Mutating a minibinder against a bacterial DUF222 domain-containing protein

The target is a bacterial DUF222 domain-containing protein: MDEELRNDLIRWIAEDDETRERLARDGSLFAGYHPEMEAVHRRNAARLREVLARVGWPGRALVGEDGASAAWRIVQHAIGEPALLRGCLPLLQAAAAEGDADPAEVAMLEDRIRVSEGRPQRYGTQYDWSDDGTAMVPMVGVEAPESLAERRAAVGLPPMVWRRPPPPGESPPADRAARQAEMEAWARRVGWR

The starting design is an 84-residue minibinder: MSYEERFEEYAEKIMELAEKKEFTEEDREEAREIIEEIADESRKMLTLVKNQLLMFFGGNLPVGSAANKVYLLFKEVMRERGFS

All structures and effects on binding described here are computed, so they are plausible estimates rather than measurements.

Should the binder carry L54F and L72P, its predicted affinity falls far below that of the starting design, which remains the reference. L54, in helix 3, nestles against target W72, A104, E105 and M108, and L72, in helix 4, against target I13, S69 and A70. The variant cannot be placed reliably. Phenylalanine may crowd its site and proline may break the helix, but this round cannot separate them.

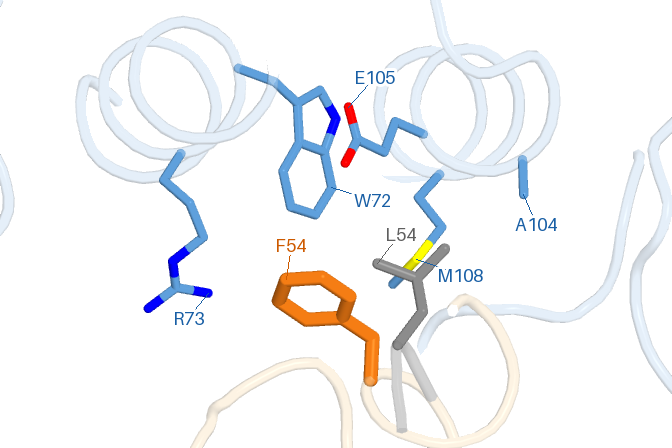
L54F beside target W72, A104, E105 and M108, with the old side chain gray, the new one orange and target residues blue. Each close-up shows one of several predicted models, with close polar atoms joined by dashes; only those that persist from model to model count as bonds in the text.

The next round brings K75R, and predicted affinity worsens sharply. In helix 4, K75 forms salt bridges with target E65, D102 and E105 and a hydrogen bond to S69, close to the target's like-charged R60. Arginine keeps the charge yet yields no dependable complex, suggesting that its broad guanidinium group fits this acidic cluster poorly.

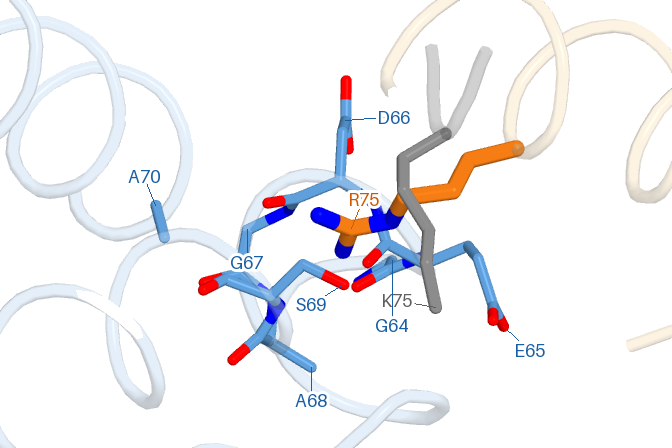
K75R beside target E65, D66 and S69.

The predicted effect of K75T with R79A on binding, judged against the reference, is a large reduction. Threonine cannot replace the salt bridges of K75, nor alanine the one between R79 and target D66. No clear binding mode emerges, plausibly because helix 4 loses positive charge opposite an acidic surface.

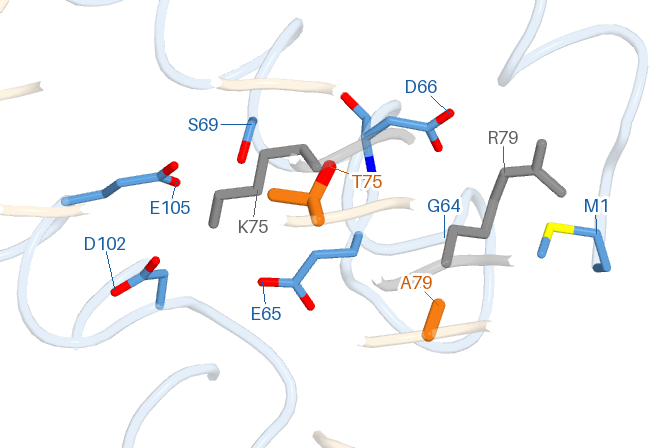
K75T and R79A near target E65, D66, D102 and E105.

If the binder carries F57E and K69H, its expected affinity drops steeply. F57 rests against target R73, with a backbone hydrogen bond to R112, and binder K69 pairs with target E21. The variant's placement is uncertain. Losing the aromatic face could be responsible, as could trading lysine for a shorter, mostly neutral histidine.

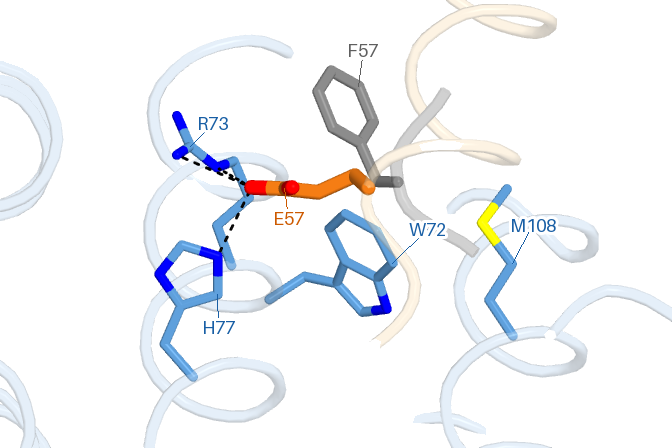
F57E beside target W72, R73, H77 and M108.

With R79K, predicted affinity worsens. The arginine lies against target R6 and G64 and forms a salt bridge with D66, whereas the lysine only grazes target E65. Binder M78 also loses its contact with E65, although L72 gains one with D66. Arginine's reach appears to matter here as well as its charge.

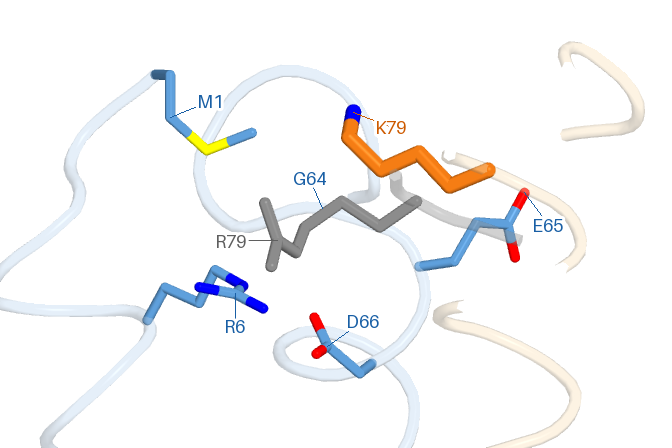
R79K beside target R6, G64, E65 and D66.

The computed effect of N60Y with S84A is a large loss of binding. Loop residue N60 hydrogen-bonds to target D128 and, backbone to backbone, to Y127, while the binder's terminal S84 merely brushes target R60 and E65. The variant has no trustworthy pose. A bulky ring in the closely engaged loop is the likelier cause, though neither mutation is tested alone.

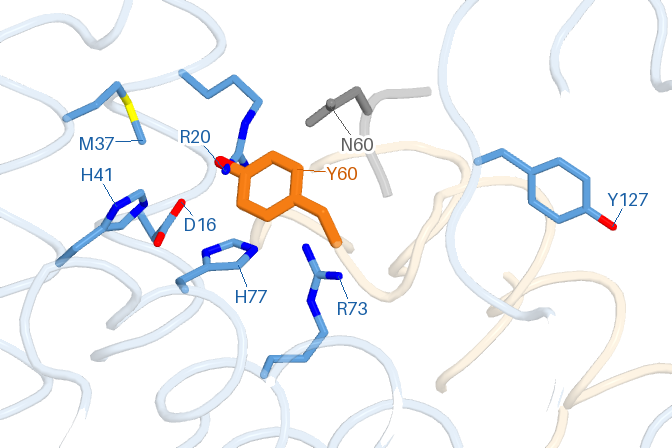
N60Y near target R20, H41, R73, H77 and Y127.

Should the binder take on F57Y and K75H, its predicted affinity falls a long way. Tyrosine adds a hydroxyl to the ring that meets target R73, and histidine offers less reach and charge to target E65, D102 and E105. The complex is too uncertain to read, but the result agrees with a preference for lysine at position 75.

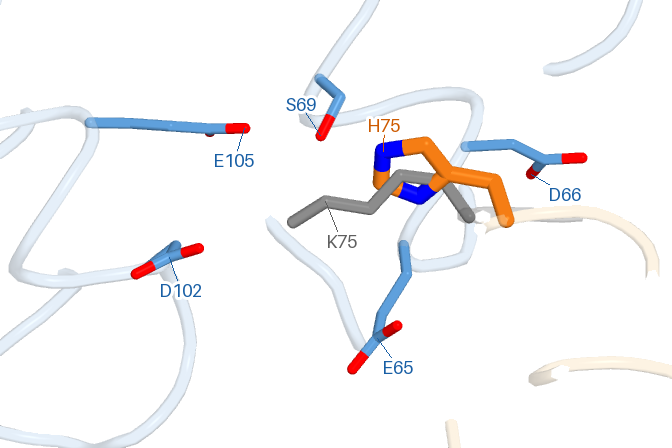
K75H beside target E65, D66, S69, D102 and E105.

Next comes M55E, and predicted affinity improves. The methionine in helix 3 leans on target M108, with a backbone hydrogen bond to R164. Glutamate instead forms salt bridges with target R152 and R164 and lies against T125 and L157. Binder L48 gains contact with target P158, while the loop from G58 to N60 rearranges its backbone hydrogen bonds, losing some. Charge pairing with the arginines probably drives the gain, and M55E enters the reference.

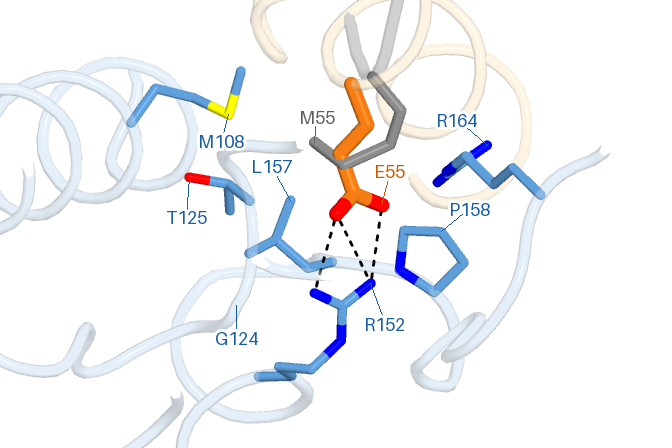
M55E among target M108, T125, R152, L157 and R164.

Against this new reference, the modelled effect of E55Q with L72D is much weaker binding. Glutamine removes the charge that pairs with target R152 and R164. L72 now only skims target S69, but aspartate there would bring negative charge near an acidic stretch. Either change could explain why no reliable complex is found.

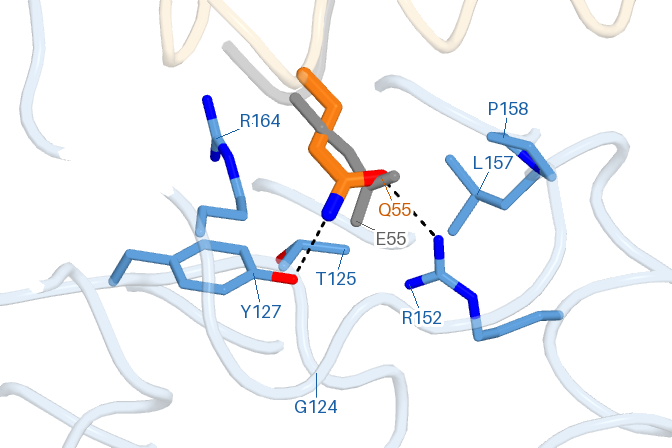
E55Q beside target T125, R152, L157 and R164.

Should the binder carry L61F, its predicted affinity holds about steady. Both side chains sit against target Y127 and M136, and the ring also reaches R164. Binder F56 and P62 pick up contacts with target P167 and M136, respectively. The loop seems to have room for a larger hydrophobic group without profiting from it, and the reference keeps leucine.

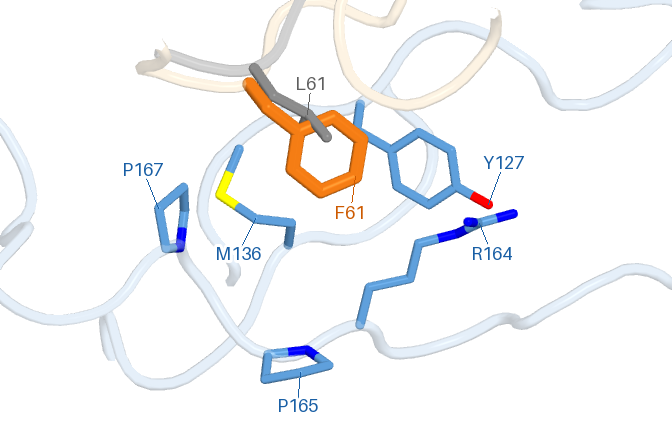
L61F beside target Y127, M136, R164 and P167.

With G58E and G59P, computed affinity worsens greatly. In the reference, the backbone of G58 hydrogen-bonds to target R112 and Q126, and that of G59 to Y127. The variant finds no convincing position. Glycine permits turns that other residues resist, and proline lacks an amide hydrogen, so the pair may spoil the loop's geometry.

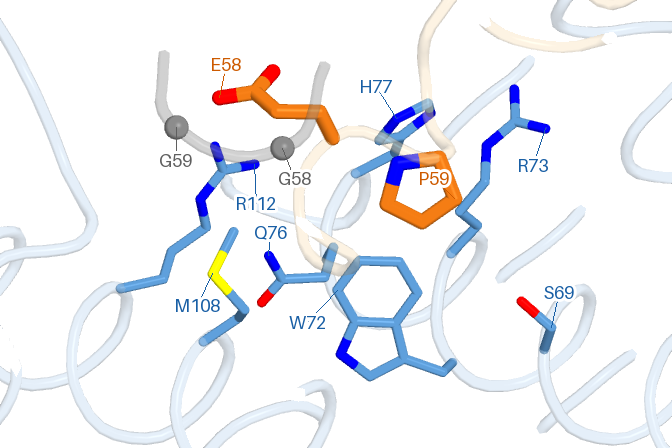
G58E and G59P near target W72, R73, M108 and R112.

The predicted effect of K50R on binding is a reduction. This helix 3 position keeps its salt bridge with target D102, but arginine also approaches the target's positive R60. The binder shifts, so that its L54 leaves target A104 and E105 while its loop gains contacts with target I10, D17 and R73. Repulsion and lost packing may outweigh those gains.

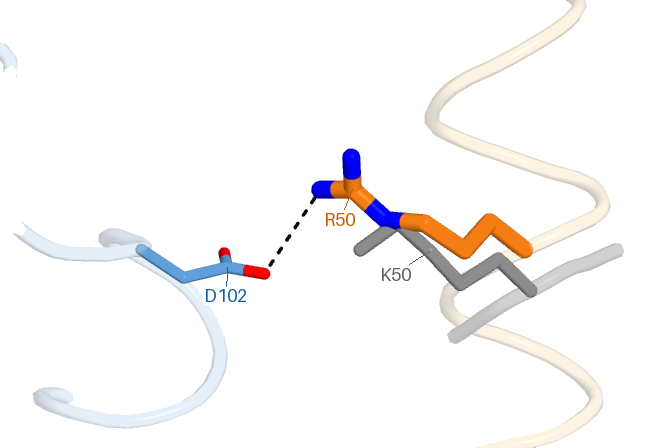
K50R beside target D102.

If the binder carries N51W, its expected affinity falls sharply. N51, in helix 3, hydrogen-bonds to the backbone of target G156 and touches L157. With tryptophan the binder cannot be positioned with confidence, presumably because the indole is too large for a site suited to a small amide.

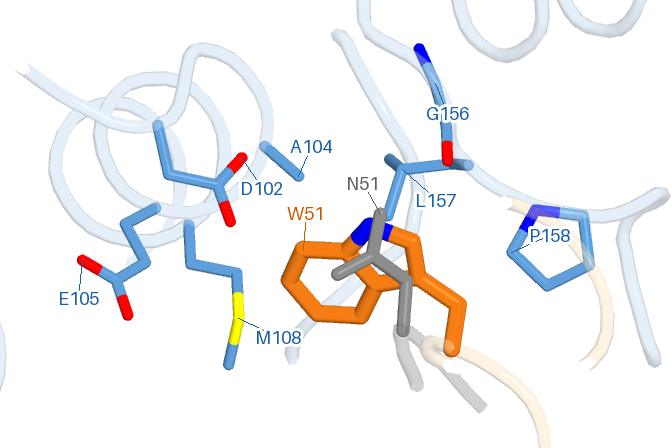
N51W among target A104, G156, L157 and P158.

Another round pairs E33R with Q52A, and predicted affinity improves. Position 33, in helix 2, has no lasting target contact in either form, and position 52 only grazes target P158 before and after. The binder shifts: its T47 meets target G156 and its N51 settles against A104 and G156, while its L54 and F57 lose contact with target E105 and W72, respectively. The benefit seems indirect and cannot be assigned to either mutation. Both join the reference.

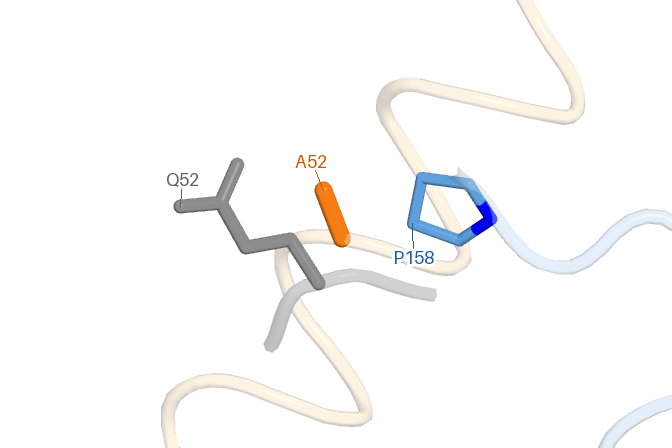
Q52A beside target P158.

The effect of K50H, relative to that reference, is a large reduction in predicted binding. Lysine's salt bridge with target D102 gives way to a glancing touch, and binder E55 loses contact with target L157. Histidine is probably too short and too weakly charged, leaving lysine the best suited of the residues tried here.

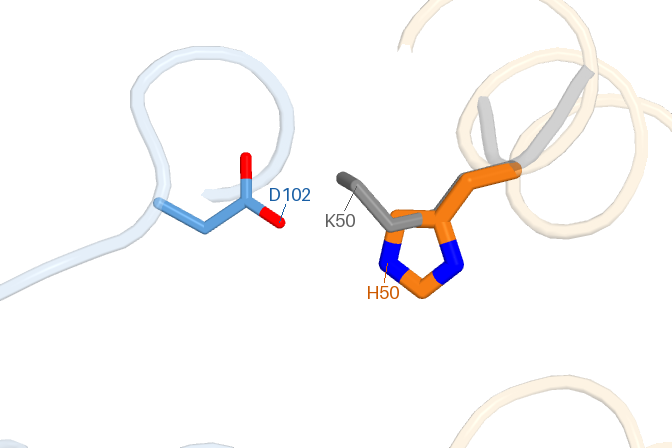
K50H beside target D102.

Should the binder carry K44E, its predicted affinity rises greatly. Neither side chain at this helix 3 position contacts the target consistently, though binder F7 now meets target P158 and binder L72 meets target E65. These contacts do not explain so large a gain. The charge reversal might act through long-range electrostatics or the binder's own fold, and it is kept.

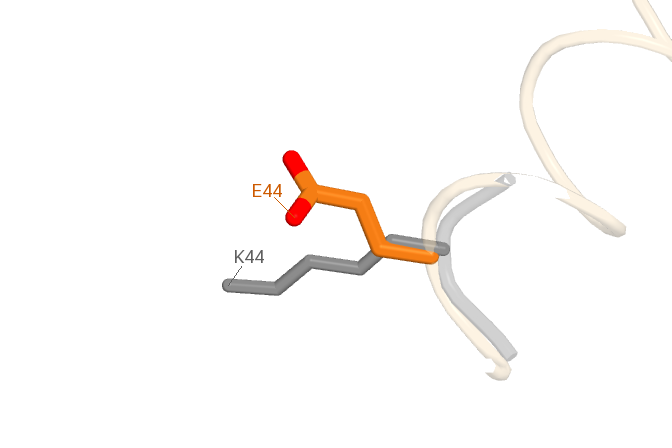
K44E, with no target residue close enough to be drawn.

The best design overall combines E33R, K44E, Q52A and M55E. It has a confidently modelled interface and is predicted to bind far better than the start: MSYEERFEEYAEKIMELAEKKEFTEEDREEARRIIEEIADESREMLTLVKNALLEFFGGNLPVGSAANKVYLLFKEVMRERGFS

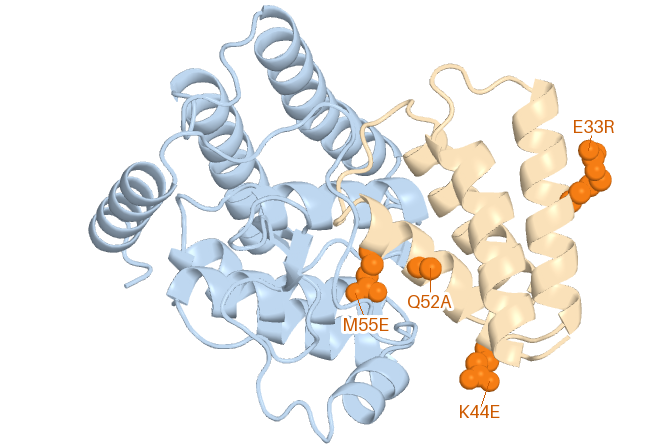
The whole final complex, with the target pale blue, the binder pale orange and the side chains changed from the start as orange spheres.

For this target, the predictions favor charges matched in both sign and shape: lysine at binder position 50 for target D102, lysine at 75 for D102 and E105, and glutamate at 55 for R152 and R164. Alongside these, they favor a small amide at 51 against the backbone of target G156. The best design also keeps leucine at 54 against target W72, A104 and M108, tyrosine at 71 for hydrogen bonds to D102 and E105, and loop residues 61 to 63 against target I10, A14, D17 and R73. Glutamate at 44, and arginine at 33 together with alanine at 52, are favored despite little or no direct contact.

The predictions disfavor arginine in place of K50 or K75, histidine at 50, tryptophan at 51 and, in the starting pose, lysine in place of R79. Paired mutations warn more tentatively against proline or aspartate at 72 and against replacing F57, N60 or the glycines between them.